User: How does a nanobody grip a mostly helical surface where aromatic rings, which favor burial, lie beside charged and amide groups that need water or a polar partner? The target is mannosyltransferase OCH1 from Lacticaseibacillus, possibly just one domain of it.

Target sequence: MIPKIIHYVWIGGAKPDSVQKNIDNWKKVLAGYTLQEWNEHNWDISKNQFAKYFYDKKQFAFVGDAIRVDVLNRIGGIYLDSGCLIRPPYLQPS

Starting nanobody: QVQLVESGGGLVQAGGSLRLSCAASGSISSLRIEGWYRQAPGKQRELVAAINKYGKTLYADSVKGRFTLSRDNAKNTVYLQMNSLKPEDTAVYYCNVLQSREYWGQGTQVTVSS

Predicted starting complex, target first:
Amino acid sequence: MIPKIIHYVWIGGAKPDSVQKNIDNWKKVLAGYTLQEWNEHNWDISKNQFAKYFYDKKQFAFVGDAIRVDVLNRIGGIYLDSGCLIRPPYLQPS
Amino acid sequence: QVQLVESGGGLVQAGGSLRLSCAASGSISSLRIEGWYRQAPGKQRELVAAINKYGKTLYADSVKGRFTLSRDNAKNTVYLQMNSLKPEDTAVYYCNVLQSREYWGQGTQVTVSS
């Protein structure tokens, strides 16, 4: 059985209001699921050499790949791709 | 648990080629990233190449065009074909598998003589 948790990643800067509105809409559509955000505060980049390499280069989509692989193997559930947040997949913070 | 065994390292003259192999065994997940890192004496370990479950490959700028990463899923083995080797490619090369954690091989020495 797949856990009723949906994972998404926001790495590399402040989340725009438009992205948060989209996330809020996903929470309504997926009311039976827990939506779990992963970010620099709850996923330790320093313990993953692949993620740290790309984080230091500000290539945050690859950091997201490391998080996806970790959380789906460790926790299970469903991964919500960054495109579903209606953001460019590789938006870098200023 | 995942076990990684590297092979194919050795001594080679500049301009030569080597092919590294990394055989994985144990609890291999289909959700994984595989790759090679290297560490020269007195330097930090650096990414050389990586490949994801979809076959998308990434290369460090210093090796792009000279090194090719490939995967044989039937054998749970990744290969690093290293062409046009330079003395600065001299390092211990480590196989890496990233799934719920990072798994590392023990390393294989590559020495490129001028």

Model: It has to cover the rings without stranding the polar groups. Here the target offers Phe50, Phe54 and Phe62 alongside Asn48, Asp65 and Asn73. All structures and outcomes we discuss are computed, not measured. Numbering is sequential along each chain, with no antibody scheme. Mutations are always in the binder, and each variant is built on and compared with the current lead, initially the starting design.

User: Binder Arg32 in CDR1 only grazes target Val69, while Leu58 in CDR2 packs against target Phe54 and Phe62. Is Arg32Tyr with Leu58Ile a neutral change for binding?

Model: No, it is predicted to be detrimental. Tyrosine remains peripheral and isoleucine meets the same rings, so the contacts offer no explanation, and neither mutation can be blamed alone.

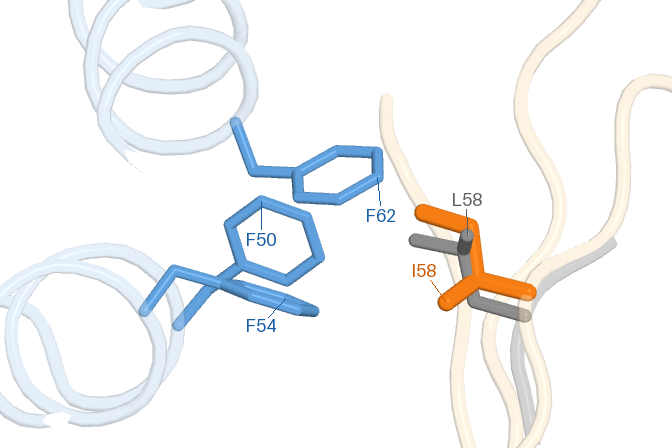
Leu58Ile near target Phe50, Phe54 and Phe62, with the old side chain gray, the new one orange and target residues blue. Here and below, any dashes link polar atoms that lie close in one sampled model; some don't hold up in repeat predictions, and the text doesn't count them.

User: Binder Glu102 in CDR3 lies against target Asn48 and Gln49, hydrogen-bonding to the latter's backbone. True or false: Glu102Tyr binds less tightly than the current lead.

Model: True, predicted binding is far weaker. No reliable pose emerges, so the new contacts are unknown. A bulky ring may suit this polar edge poorly.

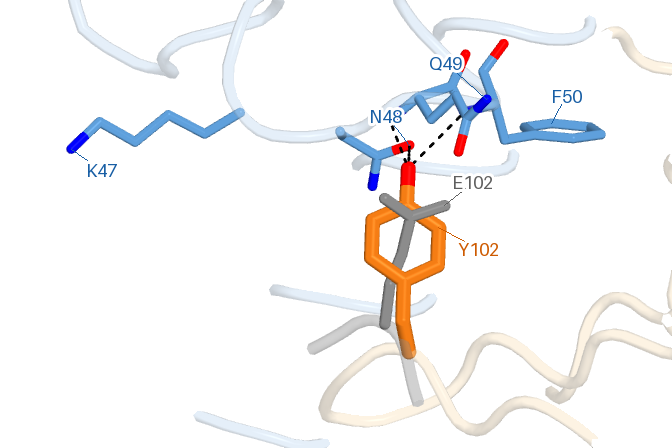
Glu102Tyr beside target Lys47, Asn48, Gln49 and Phe50.

User: Binder Ala50 in CDR2 rests on target Phe50. Would Ala50Ile make the binder better?

Model: Probably not; it looks much worse, and the model cannot place the binder with confidence. Isoleucine is hydrophobic, but its branched side chain may need more room than this spot allows.

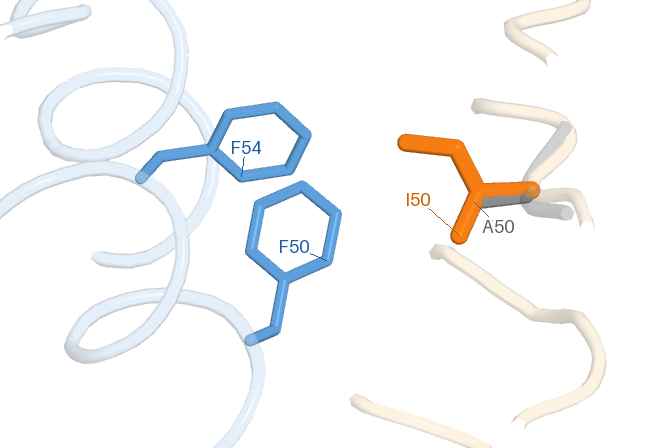
Ala50Ile beside target Phe50 and Phe54.

User: Back to binder Glu102 and its contacts with target Asn48 and Gln49. Does Glu102Pro weaken the interaction?

Model: Yes, the predicted weakening is large, with no dependable pose. Proline removes the charge and constrains the backbone, either of which could unsettle CDR3.

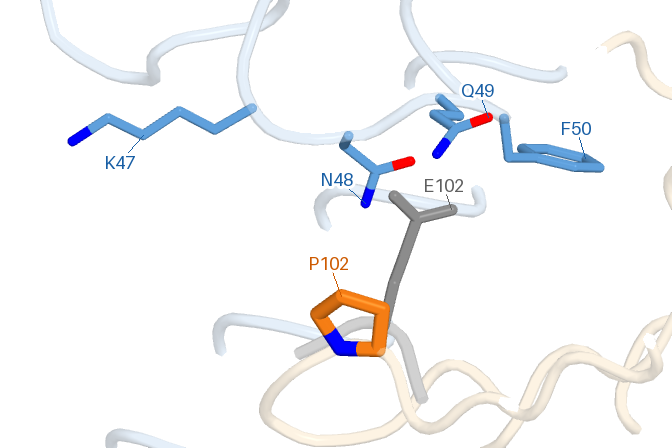
Glu102Pro near target Lys47, Asn48, Gln49 and Phe50.

User: Is the interaction likely to be reinforced by Glu102Asp, at the same spot beside target Asn48 and Gln49?

Model: No, it is likely to be severely undermined, and the pose is again uncertain. Aspartate keeps the charge but is one carbon shorter, which suggests that glutamate's reach or conformational preference matters too.

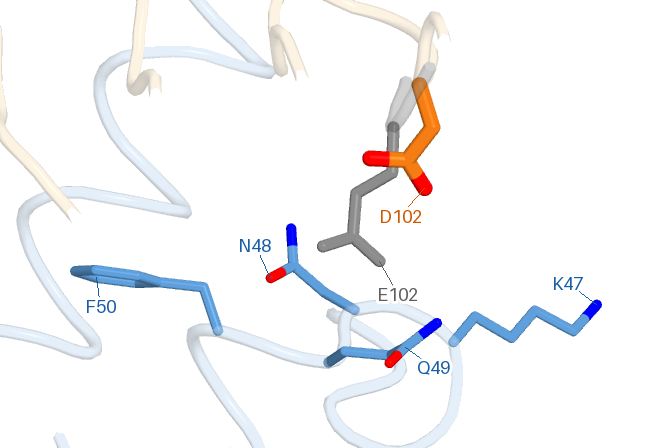
Glu102Asp with target Lys47, Asn48, Gln49 and Phe50.

User: In CDR1, binder Leu31 packs against target Leu72 and makes a backbone hydrogen bond to Asn73. Binder Ile33 touches target Phe50, Asp65 and Val69. Give me a call on Leu31Ala with Ile33Val: keep, cut, or indifferent?

Model: Cut; predicted binding worsens sharply, leaving no trustworthy pose. Both side chains shrink, plausibly giving up hydrophobic burial, though their effects cannot be separated.

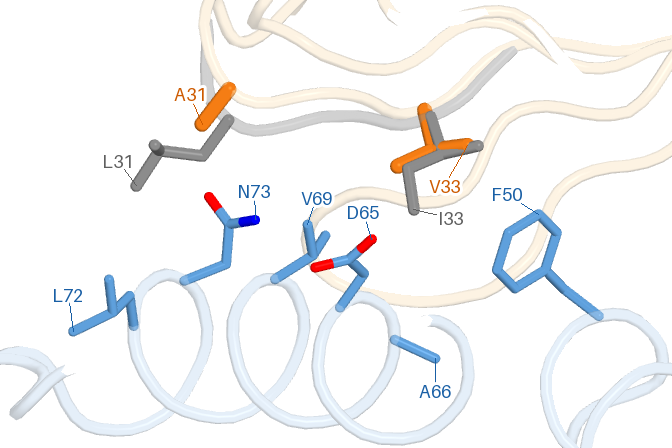
Leu31Ala and Ile33Val laid onto the earlier design's pose, with target Phe50, Asp65, Ala66, Val69, Leu72 and Asn73.

User: Binder Ser29 in CDR1 hydrogen-bonds to target Asn73. Is Ser29His neutral as far as binding goes?

Model: No, it is computed to be detrimental. Histidine keeps a hydrogen bond to target Asn73 and packs against it, while binder Leu31 gains target Val69. Those contacts do not account for the decline.

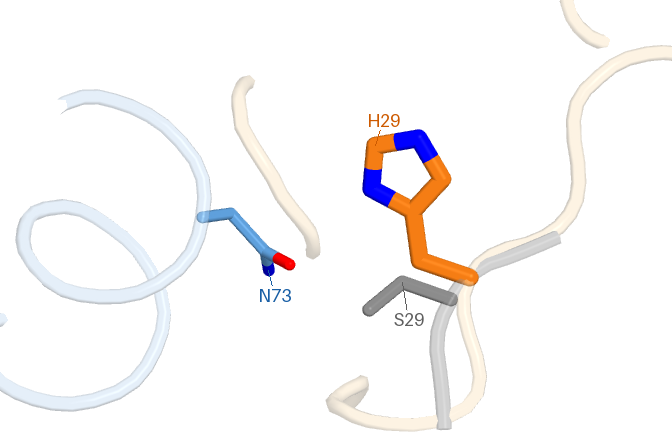
Ser29His beside target Asn73.

User: Take binder Leu31 alone, which contacts target Leu72 and Asn73. True or false: Leu31Asn binds less tightly than the current lead.

Model: True, much less tightly by prediction, and without a convincing pose. Asparagine is close to leucine in size, but its amide is probably a poor neighbor for the target's nonpolar Leu72.

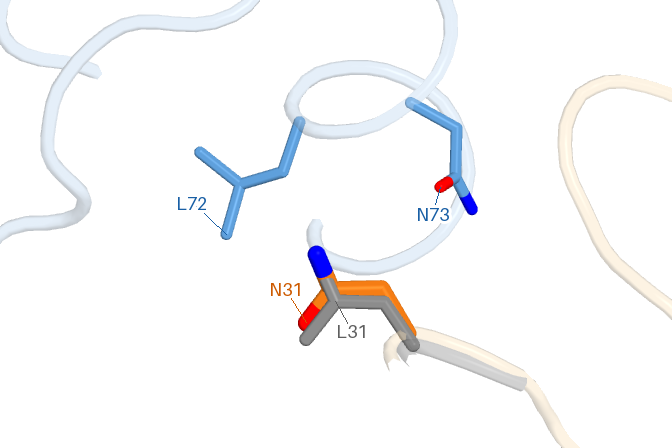
Leu31Asn beside target Leu72 and Asn73.

User: Would Leu31Gln, replacing that same leucine against target Leu72, make the binder better?

Model: Probably not; it looks worse in the model, though less so than asparagine. Glutamine preserves the packing on target Leu72 and the backbone bond to Asn73, but binder framework Tyr37 loses its hydrogen bond to the target's Phe50 backbone. The extra methylene may partly stand in for leucine's hydrocarbon.

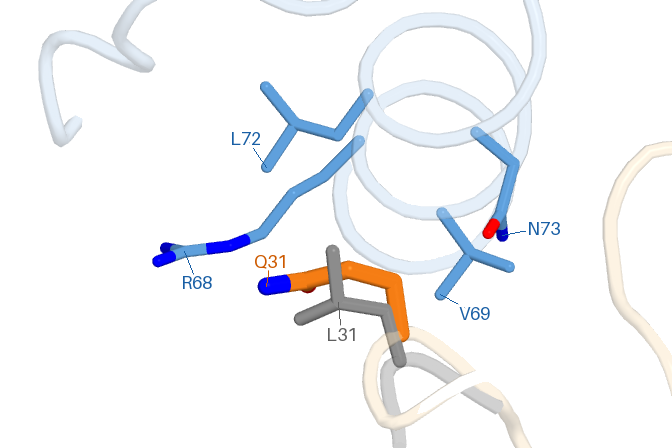
Leu31Gln among target Arg68, Val69, Leu72 and Asn73.

User: Does Ser29Ile, at the binder serine that hydrogen-bonds to target Asn73, weaken the interaction?

Model: Yes, it is predicted to weaken it greatly, and no pose is well supported. Isoleucine's side chain cannot hydrogen-bond, and its branching next to the backbone may strain the loop.

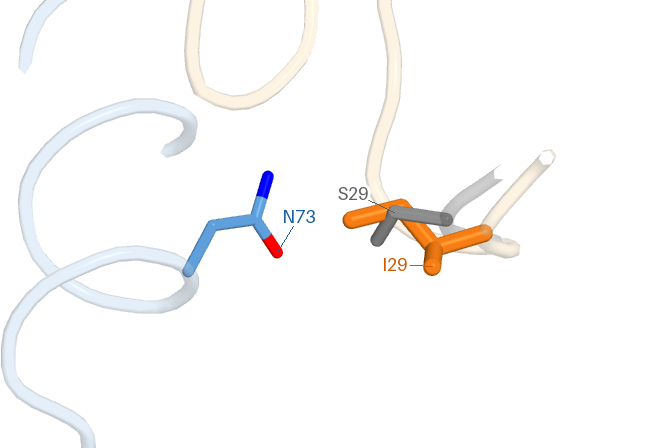
Ser29Ile next to target Asn73.

User: Binder Leu58 lies on target Phe54 and Phe62. Is the interaction likely to be reinforced by Leu58Ala?

Model: No, it is likely undermined. Alanine still touches both rings, but presumably covers less of them. Elsewhere, binder Tyr54 gains target Arg68, binder Lys56 gains target Phe62, and binder Asp61 forms a salt bridge with target Lys57. Binder Glu102 loses its packing on target Asn48 and Gln49, so the binder may be shifting.

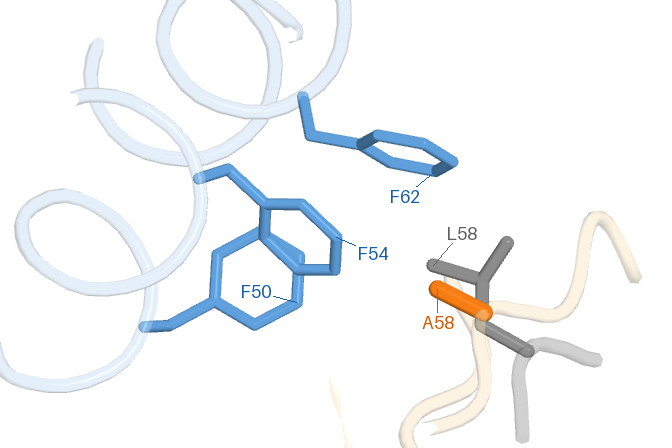
Leu58Ala near target Phe50, Phe54 and Phe62.

User: Give me a call on Ser29Lys, again replacing the binder serine bonded to target Asn73: keep, cut, or indifferent?

Model: Keep; predicted binding improves, and this becomes the current lead. Lysine packs against target Asn73 without the hydrogen bond. Binder Leu31 gains packing on target Val69 and Asn73, while binder Ala50 leaves target Phe50. A flexible chain with a water-friendly tip may fit better than histidine or isoleucine, although histidine makes similar contacts, so the reason is uncertain.

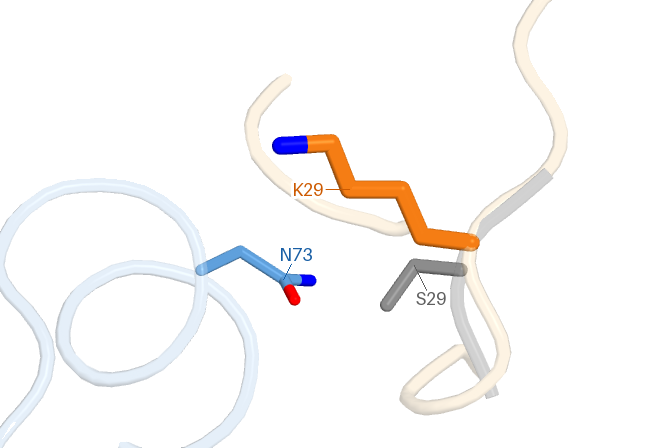
Ser29Lys alongside target Asn73.

User: Binder Lys29 now leans on target Asn73, and binder Ile33 contacts target Phe50, Asp65 and Val69. Is Lys29Gln with Ile33Phe a neutral change?

Model: No, it is predicted to be highly detrimental, with the pose unresolved. Phenylalanine could crowd the target helix, but the loss of lysine could also be responsible.

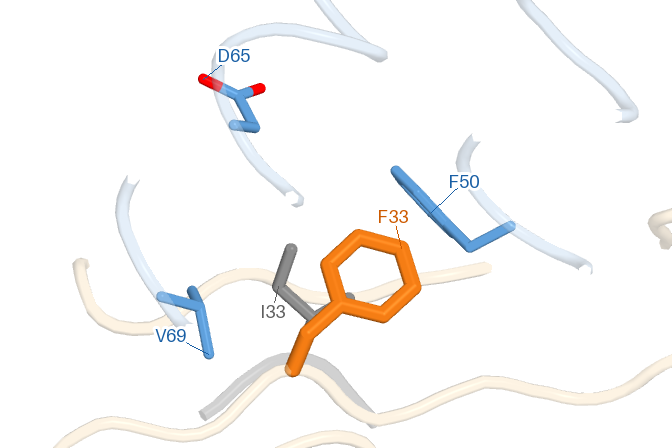
Ile33Phe laid onto the earlier design's pose, with target Phe50, Asp65 and Val69.

User: Binder Gly55 in CDR2 has no consistent contact with the target. True or false: Gly55Arg binds less tightly than the current lead.

Model: False; it is predicted to bind more tightly and takes over as the current lead. Arginine forms a salt bridge with target Asp65, hydrogen-bonds to the Ala61 backbone, and packs against both residues and Phe62. Binder Asn52 also gains a hydrogen bond to target Asp65, and binder Tyr54 meets target Arg68. Arginine probably suits this mixed patch because its long chain covers nonpolar surface while its tip pairs with the acid.

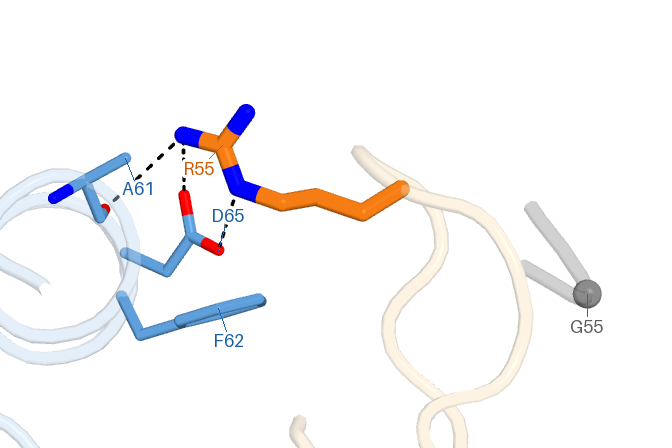
Gly55Arg, with the old binder laid onto the new pose, beside target Ala61, Phe62 and Asp65.

User: In CDR3, binder Leu98 packs against target Asn48, Phe50 and Ala66, while binder Ser100 just brushes target Asp70, Asn73 and Arg74. Would Leu98Tyr with Ser100Gly make the binder better?

Model: Probably, yes; the model favors the pair, and both carry into the current lead. Tyrosine keeps leucine's partners, adds target Val69, and hydrogen-bonds to target Asn48 and the Ala66 backbone. Glycine makes only glancing contact. Binder Gln99 gains a backbone bond to target Asn73, and binder Ala50 reaches target Phe62. Binder Arg55 loses its bond to target Ala61, and binder Glu102 loses its Asn48 packing and Gln49 bond on the target. A ring with a hydroxyl seems apt here, but glycine's flexibility may contribute too.

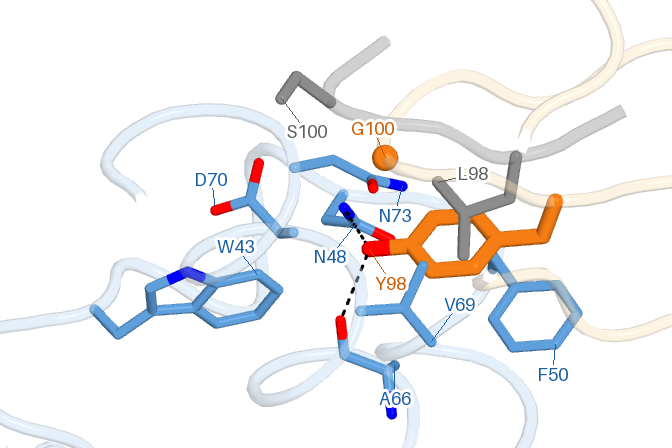
Leu98Tyr and Ser100Gly with target Trp43, Asn48, Phe50, Ala66, Val69, Asp70 and Asn73.

User: In this lead, binder Glu102 packs against target Phe50. Does Glu102Tyr weaken the interaction now?

Model: Yes, the computed interaction is far weaker. Tyrosine packs against target Asn48 and hydrogen-bonds to it and to the Gln49 backbone. However, binder Tyr54 loses target Asp65, and binder Arg55 loses target Ala61 and Phe62. The local gains may come at the price of pulling CDR2 out of place.

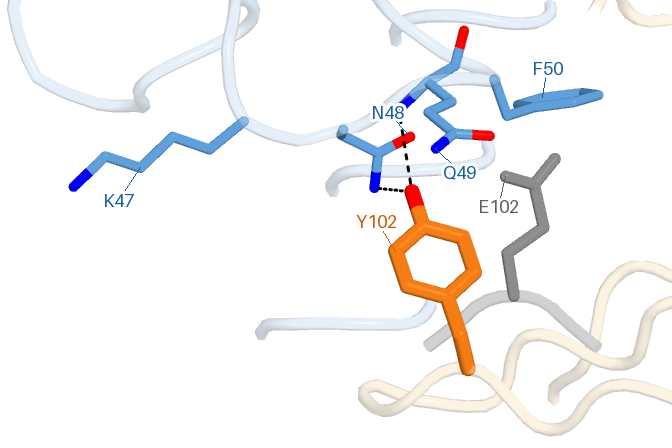
Glu102Tyr close to target Lys47, Asn48, Gln49 and Phe50.

User: Binder Arg32 still skims target Val69. Binder Arg55 packs against target Ala61, Phe62 and Asp65, with a salt bridge to the last. Is the interaction likely to be reinforced by Arg32Met with Arg55Val?

Model: No, it is likely to be badly undermined. Methionine stays marginal, and valine hardly reaches target Asp65. Losing Arg55's salt bridge and packing is the likelier cause, given the earlier gain from Gly55Arg, but this pair does not isolate it.

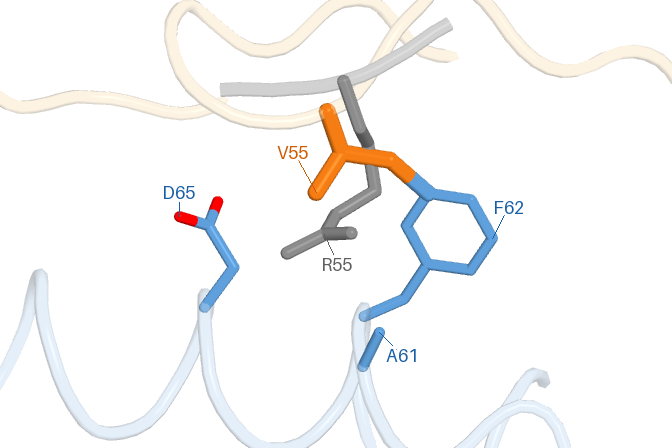
Arg55Val, with the old binder laid onto the new pose, near target Ala61, Phe62 and Asp65.

User: Which design is best overall?

Model: The one carrying Ser29Lys, Gly55Arg, Leu98Tyr and Ser100Gly. It is predicted to bind far better than the starting nanobody, with a confidently modelled interface.

Final sequence: QVQLVESGGGLVQAGGSLRLSCAASGSIKSLRIEGWYRQAPGKQRELVAAINKYRKTLYADSVKGRFTLSRDNAKNTVYLQMNSLKPEDTAVYYCNVYQGREYWGQGTQVTVSS

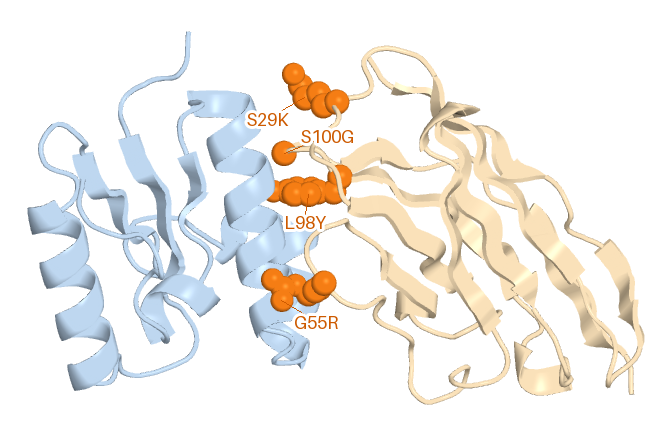
The whole final complex, with the target pale blue, the binder pale orange and side chains that differ from the start as orange spheres.

User: What does this target want from a binder?

Model: The predictions favor hydrophobic cover with polar partners around it. Keep binder Leu31 on target Leu72, binder Leu58 on target Phe54 and Phe62, and binder Ile33 across target Phe50 and Val69, although Ile33 is never varied alone. Binder framework Tyr37 and Leu47 add packing on target Tyr53.

They also favor a long, positive arginine at binder position 55, pairing with target Asp65 alongside binder Asn52, and a flexible lysine at binder position 29 beside target Asn73. Binder Tyr98, supported only together with Gly100, supplies both packing on target Phe50 and hydrogen bonds to target Asn48 and the Ala66 backbone.

On the binder, they argue against amides at 31, histidine or isoleucine at 29, isoleucine at 50, alanine at 58, and replacing Glu102, even with aspartate. Extra contacts at one spot do not guarantee a better predicted fit across the interface.